The starting design is a nanobody of 117 residues, modelled against a putative microplusin from Ixodes ticks. The target sequence may be just one domain of that protein.

Target sequence: MKALLFTMTALLLCYSSVSLDYCELEYPDLHKWAVCVGLHSSVNLRTRILEVGKTLSCRNFLCTFGKFCLEGSPDMVLPVHFTAERIAELVTLWKECNLGN

Starting nanobody: QVQLQESGGGLVQPGGSLRLSCAASGSISSAFRVGWYRQAPGKQRELVAAITSGGGTKYADSVKGRFTISRDNAKNTVYLQMNSLKPEDTAVYYCTARNYVLMRAYWGQGTQVTVSS

In silico complex, binder last:
Amino acid sequence: MKALLFTMTALLLCYSSVSLDYCELEYPDLHKWAVCVGLHSSVNLRTRILEVGKTLSCRNFLCTFGKFCLEGSPDMVLPVHFTAERIAELVTLWKECNLGN
Amino acid sequence: QVQLQESGGGLVQPGGSLRLSCAASGSISSAFRVGWYRQAPGKQRELVAAITSGGGTKYADSVKGRFTISRDNAKNTVYLQMNSLKPEDTAVYYCTARNYVLMRAYWGQGTQVTVSS
């Protein structure tokens, strides 16, 4: 195989290395994550989270993110519900909320 | 509430296999994510594998292709099949059940896995 094809494959794997695993958080920190997203998310992201939450019968973001953890890991579940732009904002919020990992 | 009992740990040579079991005393309902964590001396506890009620699985990169998590709902039991074991897999393995509706976690007491010649 050509070196260019291997380089493209390696870049895609690096892209997937960004971790946003709020499901591994202890519950007080998961609650803090949900609150932080509620306070600091854009209107676009917040509105979409509310839409998804309604379909899950959730009244708050803690319920919504908790039910995402029942669906699967965040890297598999978030793309089902959110565009890449919205996921990028969630990754930014993950870093900005100063949660321990 | 829910009590978890791990079994299947022990001493095994590199390249060997073990199967861990986690039996729950109560129903592990659709609101649970069940998993295995491990902790080696002087290290933080880390996720090994998890399975949701929807069947979704997650594995640590270090165990992918070697470990398999599975669930037997009739027996209220979760299994971790560990193949091609390496010395770095040596740790205490904990079963946990995390209820994401009640926001409660339940932990077993742990089972020792030692991979050494």

Residues are numbered sequentially along each chain, not by an antibody scheme. Every structure here is a computed model, and every outcome is a prediction drawn from such models rather than a measurement.

The nanobody's CDR3 loop lies against a largely helical face of the target. Binder Y100 sits among target Y27, L30, G66, C69 and L70 and hydrogen-bonds to the backbone of C23, while binder M103 rests against target Y27 and L62. Binder R98, N99 and R104 also gather around target Y27, with R98 hydrogen-bonding to the backbone of target L25. From CDR2, T52 meets target L70, and K58 forms a salt bridge with target D21 and touches S73. Framework residue L47 leans on target E24.

Each step makes one or more swaps in the nanobody and is compared with the current lead, the best design up to that point.

What does Y100F do in CDR3? The modelled interaction gets stronger, and the variant becomes the current lead. Phenylalanine keeps the ring's contacts with target Y27, L30, G66, C69 and L70 but gives up the hydrogen bond to C23. Elsewhere, binder R98 gains a salt bridge with target E24, and binder R104 loses its backbone hydrogen bond to Y27. A buried hydroxyl has to repay the cost of leaving water, so this mostly nonpolar pocket may prefer a plain ring.

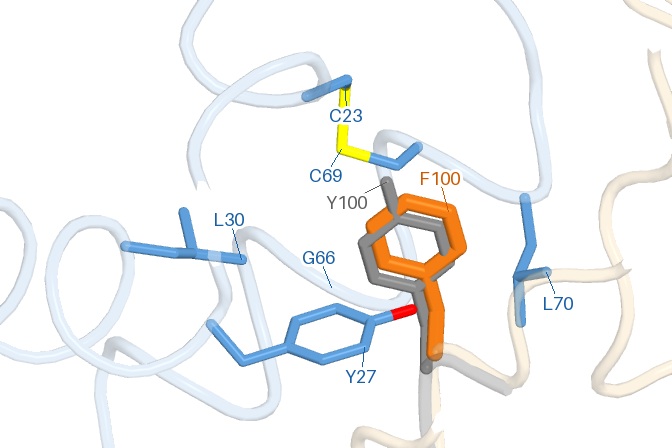
Y100F beside target C23, Y27, L30, G66, C69 and L70, with the old side chain in gray, the new one in orange and target residues in blue. These views use one predicted model apiece and draw its polar contacts as dashes; only those that persist from model to model count as bonds in the text.

How do G56D and K58R in CDR2 fare together with N99G in CDR3? They are predicted to be very damaging, and the lead stays. In the lead, G56 grazes target E71, K58 pairs with D21, and the backbone of N99 bonds to Y27. The variant cannot be placed reliably on the target, so there are no new contacts to read. An aspartate near E71 could be repelled, and glycine could loosen CDR3, but no one swap can be blamed.

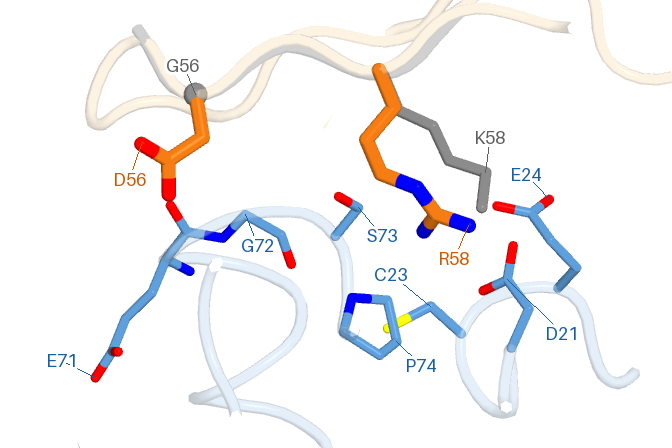
K58R and G56D, laid onto the earlier design's pose, near target D21, E24, E71 and S73.

What happens with M103F in CDR3? It is predicted to strengthen binding and is carried forward. Methionine touches target Y27, L30 and L62, and phenylalanine keeps those neighbors while also reaching G66. Glycine has no side chain, so it leaves room on a helix surface that a broad, flat ring can cover. Fuller filling of this patch is a likely source of the gain.

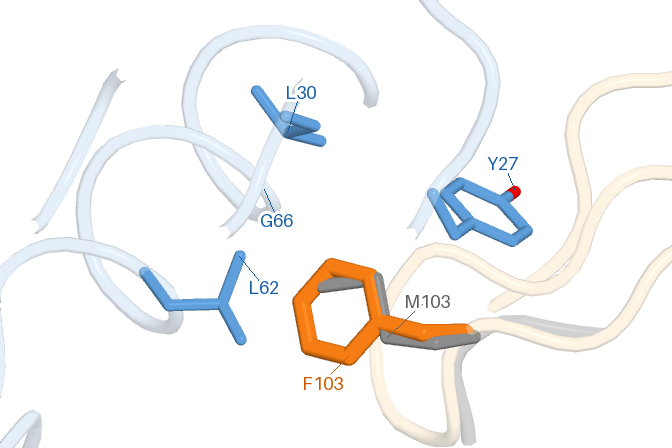
M103F among target Y27, L30, L62 and G66.

What about R98F, in the same loop? The result is a large predicted loss, with no dependable model of the complex, and the swap is dropped. In the lead, arginine lies along target Y27 and hydrogen-bonds to the backbone of C23 and L25. A phenyl ring could in principle lie against Y27 too, but it has no charge and donates no hydrogen bonds. The arginine's polar tip therefore seems important here.

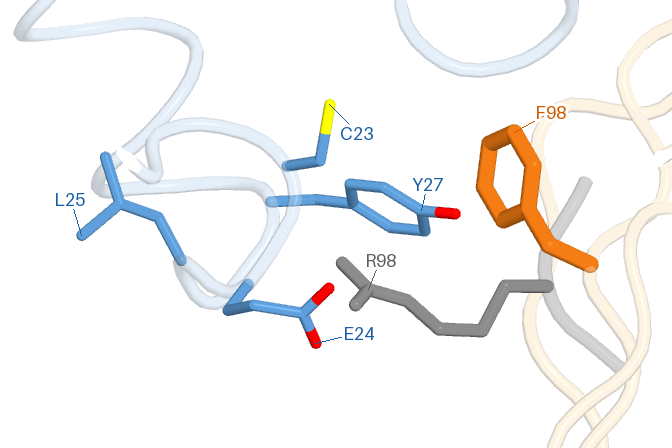
R98F, laid onto the earlier design's pose, with target C23, E24, L25 and Y27.

What comes of combining S30M in CDR1 with N99W and F103M in CDR3? The set is computed to be highly unfavorable and is not kept. Binder S30 only brushes target L70, N99 bonds to Y27 through its backbone, and F103 covers the patch around L62. The variant's position on the target is uncertain. Returning to methionine undoes an earlier gain, but designs with M103 did hold a pose, which suggests that the bulky tryptophan or the CDR1 swap also plays a part.

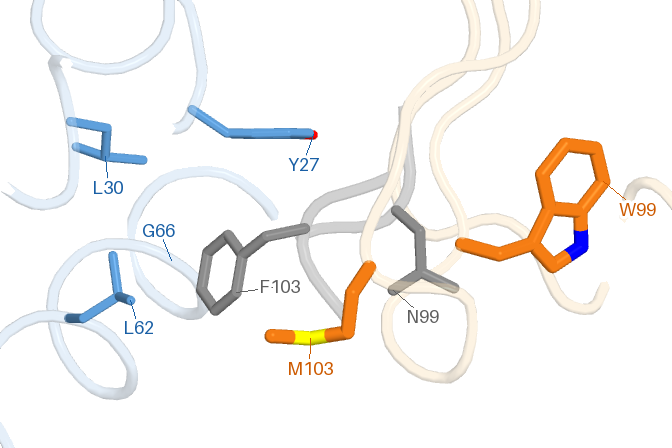
F103M and N99W, laid onto the earlier design's pose, with target Y27, L30, L62 and G66.

What does S30R do by itself? It is predicted to be tolerated, with no clear gain, so the lead keeps serine. Either side chain makes only glancing contact with target L70, as suits a position at the edge of the interface. A salt bridge appears between binder K58 and target E24 without shifting the overall result.

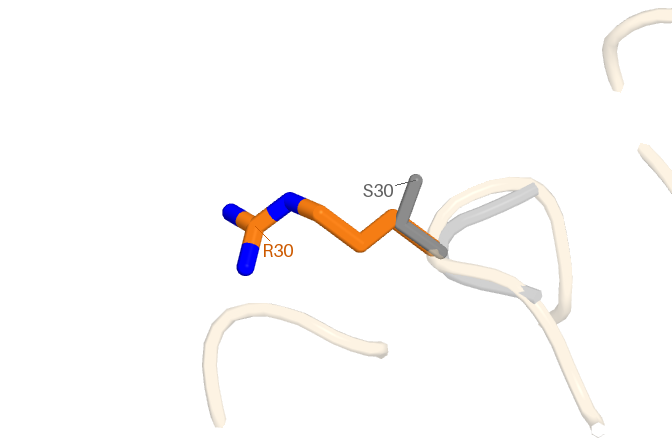
S30R, with no target residue close enough to be drawn.

How does G56Y in CDR2 fare? It brings a predicted gain and joins the current lead. Glycine has no lasting contact here, whereas tyrosine lies over the target loop at G72 and S73 and hydrogen-bonds to the backbone of S73. Binder K58 also picks up the salt bridge with target E24, while binder T52 loses its hydrogen bond to the backbone of L70. The benefit plausibly comes from extending the interface onto a loop that was little used.

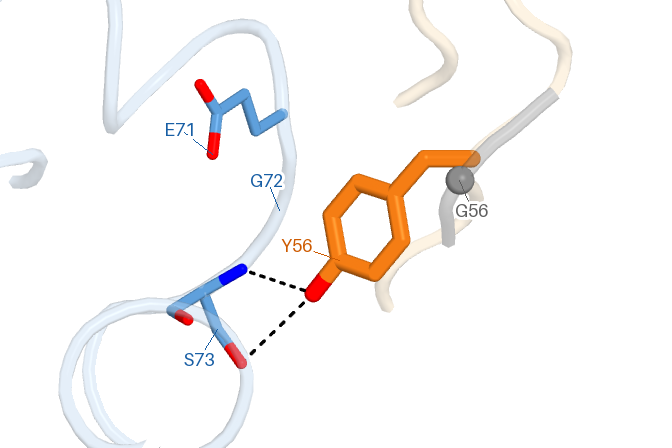
G56Y next to target E71, G72 and S73.

What follows from making Y56A, R98S and F103L at once? The modelled interaction gets much weaker, and the lead is unchanged. All three side chains shrink: Y56 from its place over target G72 and S73, R98 from its bonds to C23, E24 and L25, and F103 from the patch around L30 and L62. No trustworthy pose emerges, so the loss cannot be divided among them.

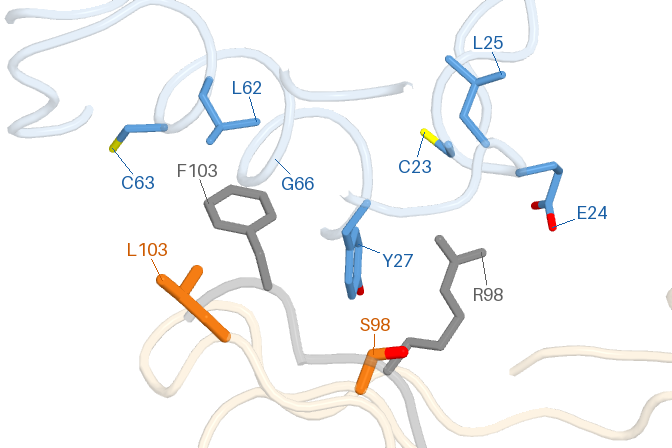
F103L and R98S, laid onto the earlier design's pose, with target C23, E24, L25, Y27, L62 and G66.

What is the effect of Y56F? Predicted binding is about the same, and tyrosine stays. Phenylalanine still covers target G72 and S73 but cannot make the hydrogen bond to the S73 backbone. That bond apparently adds little, perhaps because water serves an exposed hydroxyl equally well.

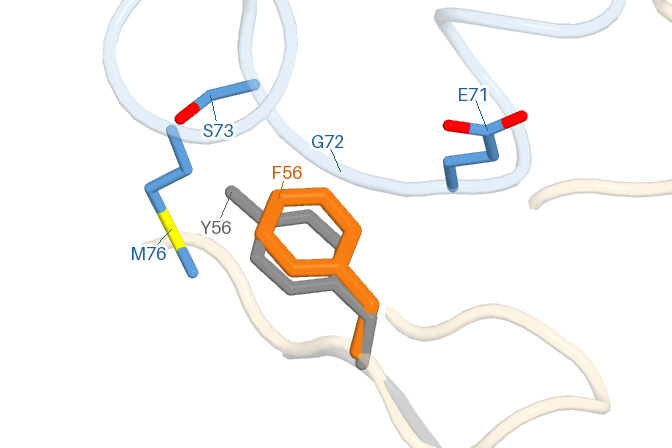
Y56F with target E71, G72, S73 and M76.

How do A31S, S53P and R104Y, one in each CDR, work together? They are predicted to be advantageous, and all three pass into the current lead. Proline at 53 settles against target L70, where serine had no steady contact. Position 31 still only skims L70, and position 104 only skims Y27. Binder Y56 now reaches target M76 and loses its bond to the S73 backbone. Proline's nonpolar ring suits a leucine and may also stiffen CDR2, but this step cannot show which swap earns the gain.

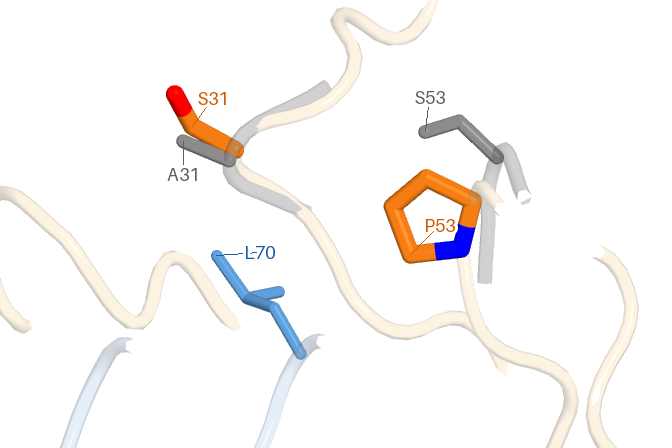
A31S and S53P near target L70.

What do F32V in CDR1 and V101N and F103L in CDR3 do as a group? They are predicted to weaken binding sharply and are discarded. Leucine at 103 keeps target Y27 and L62 but no longer reaches L30 or G66. Position 32 stays in faint contact with L70, and position 101 trades a light touch on L70 for equally light ones on C63 and K67. Binder T52 regains its hydrogen bond to L70. The underfilled patch at 103 is a reasonable suspect, though the other swaps could disturb the loops.

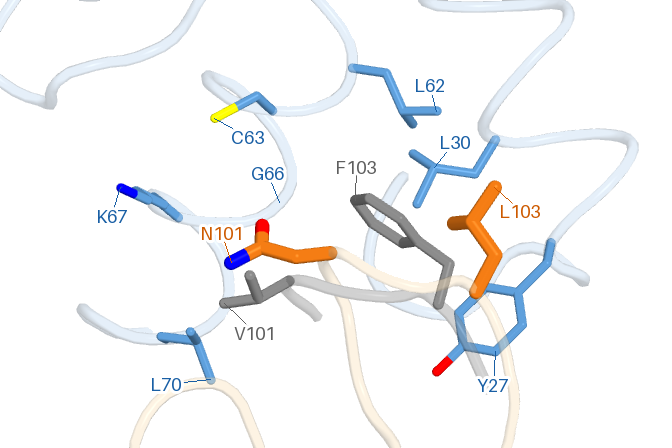
F103L and V101N with target Y27, L30, L62, C63, G66, K67 and L70.

What happens with Y104K in CDR3? The modelled interaction gets weaker, so tyrosine is retained. Both residues are only marginally in contact with target Y27, and the direct contacts do not explain the result. Elsewhere, binder R98 loses its contact with Y27, and binder K58 loses its salt bridge with E24. Position 104 may act indirectly, by helping to position its neighbors.

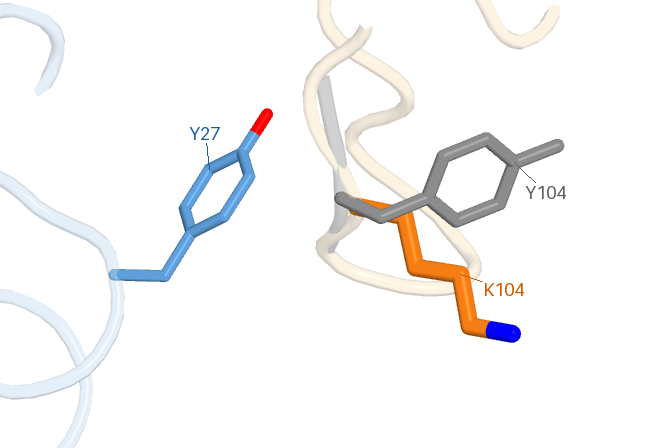
Y104K near target Y27.

How does Y56N compare with the lead? It is computed to be roughly neutral and is not adopted. In this lead, tyrosine touches target G72, S73 and M76 and hydrogen-bonds to S73. Asparagine keeps the M76 contact and bonds to the backbone of E71 instead. A ring is apparently not required, since a smaller polar side chain can engage this stretch in another way.

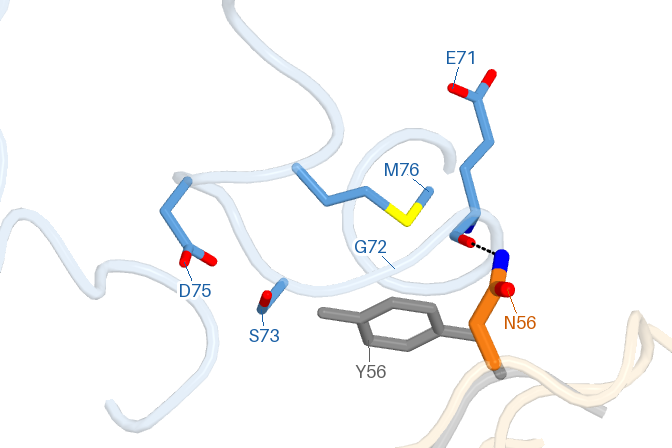
Y56N with target E71, G72, S73, D75 and M76.

What does Y56F do now that the lead carries S31, P53 and Y104? Again it is predicted to be tolerated without improving on tyrosine, which remains. The ring keeps target G72, S73 and M76 and drops the hydrogen bond to S73. Taken together, tyrosine, phenylalanine and asparagine suggest that reaching this part of the target matters more than any particular bond.

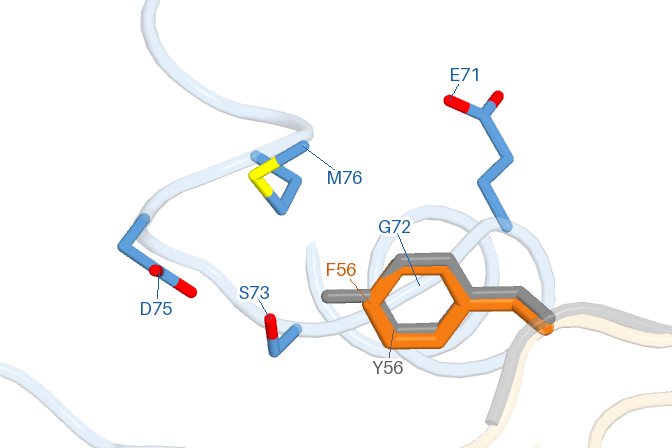
Y56F in the updated lead, with target E71, G72, S73, D75 and M76.

What results from R98K, F103L and A105R, all in CDR3? The predicted loss is large, and none is kept. Lysine at 98 preserves the bonds to the backbone of target C23 and L25 and the contact with Y27, but not the salt bridge with E24, which binder K58 also loses. Leucine at 103 again falls short of L30 and G66. Arginine at 105, where alanine only grazed Y27, forms a salt bridge with target E26, and binder R33 gains hydrogen bonds to the backbone of C69 and G72. These new polar contacts do not offset the loss, though its cause cannot be pinned on one swap.

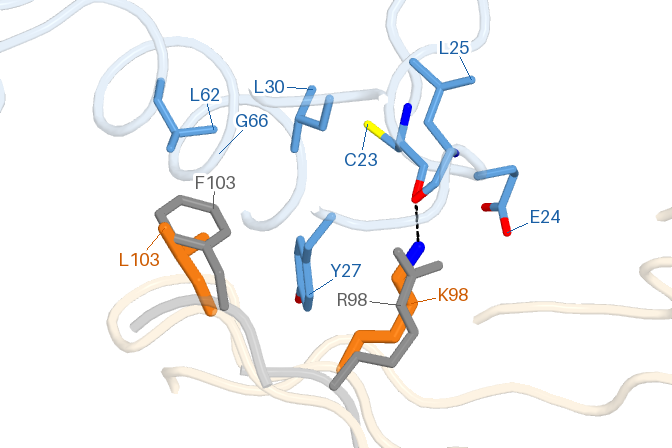
R98K and F103L with target C23, E24, L25, Y27, L30, L62 and G66.

How does F100L fare? It is predicted to be severely damaging, and phenylalanine stays. The ring spans target Y27, L30, G66, C69 and L70, whereas the leucine variant has no reliable placement at all. Leucine is hydrophobic too, but smaller and not flat, so nonpolar character alone seems insufficient for this pocket.

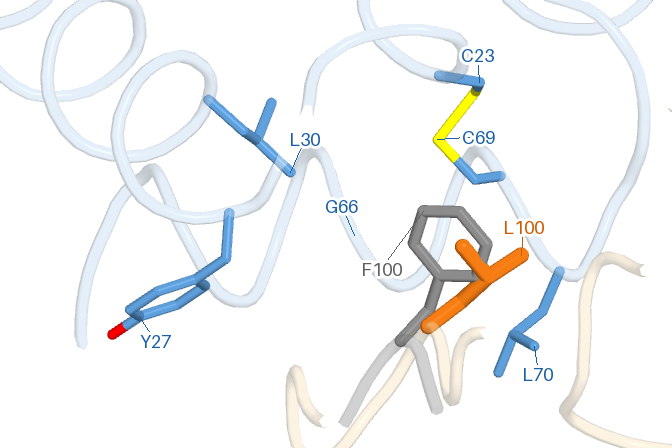
F100L with target C23, Y27, L30, G66, C69 and L70.

What does F103Y do? It is computed to be unfavorable and is left out. Tyrosine holds on to target Y27 and L62 but loses the contacts that phenylalanine makes with L30 and G66. The hydroxyl finds no evident partner, and it may push the ring away from this nonpolar surface.

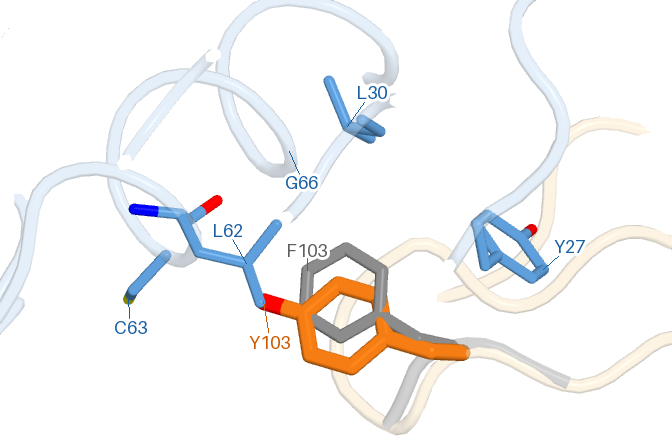
F103Y with target Y27, L30, L62, C63 and G66.

What about F100I? It is predicted to weaken binding greatly, so the lead stands. With isoleucine in place of the ring that sits among target Y27, L30, G66, C69 and L70, the complex again cannot be modelled with confidence. Tyrosine and phenylalanine both support a pose, while leucine and isoleucine do not, which points to a need for aromatic size and shape.

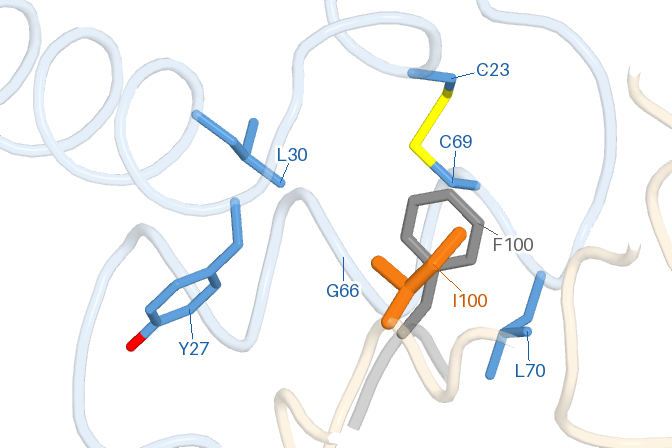
F100I with target C23, Y27, L30, G66, C69 and L70.

The best design overall carries A31S, S53P, G56Y, Y100F, M103F and R104Y. Its predicted binding is much stronger than that of the start, and its interface is modelled with confidence.

Final nanobody: QVQLQESGGGLVQPGGSLRLSCAASGSISSSFRVGWYRQAPGKQRELVAAITPGGYTKYADSVKGRFTISRDNAKNTVYLQMNSLKPEDTAVYYCTARNFVLFYAYWGQGTQVTVSS

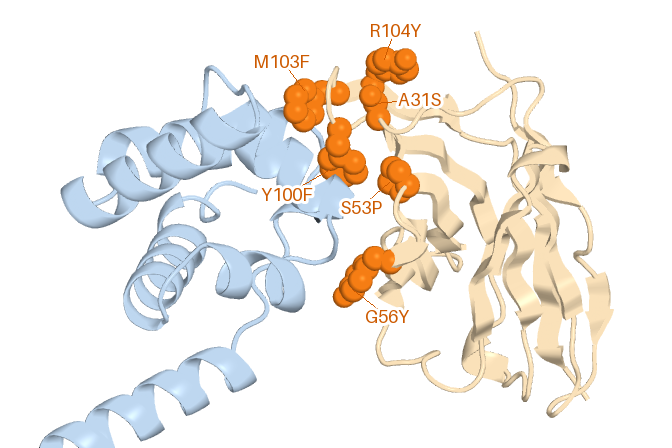
The whole final complex, with the target in pale blue, the binder in pale orange and the side chains that differ from the start as orange spheres.

Above all, the predictions favor phenylalanine at binder positions 100 and 103, filling the nonpolar surface formed by target Y27, L30, L62, G66, C69 and L70. Beside this core they favor R98, which bonds to the backbone of target C23 and L25, and they leave N99 in place with its backbone bond to Y27. The target's acidic edge is met by binder K58 at D21 and by binder R33, Y37, K58 and R98 at E24, although of these only R98 is tested alone.

Around the rim, the models favor a side chain at binder position 56 that reaches the target between E71 and M76, with tyrosine, phenylalanine and asparagine about equal. Binder T52 and P53 cover target L70, with P53 supported only as part of a group, and tyrosine is preferred to lysine at 104. The predictions argue against leucine or isoleucine at 100, a hydroxyl on either core ring, and phenylalanine at 98. Leucine at 103 is also doubtful, since every combination containing it is computed to be far less favorable.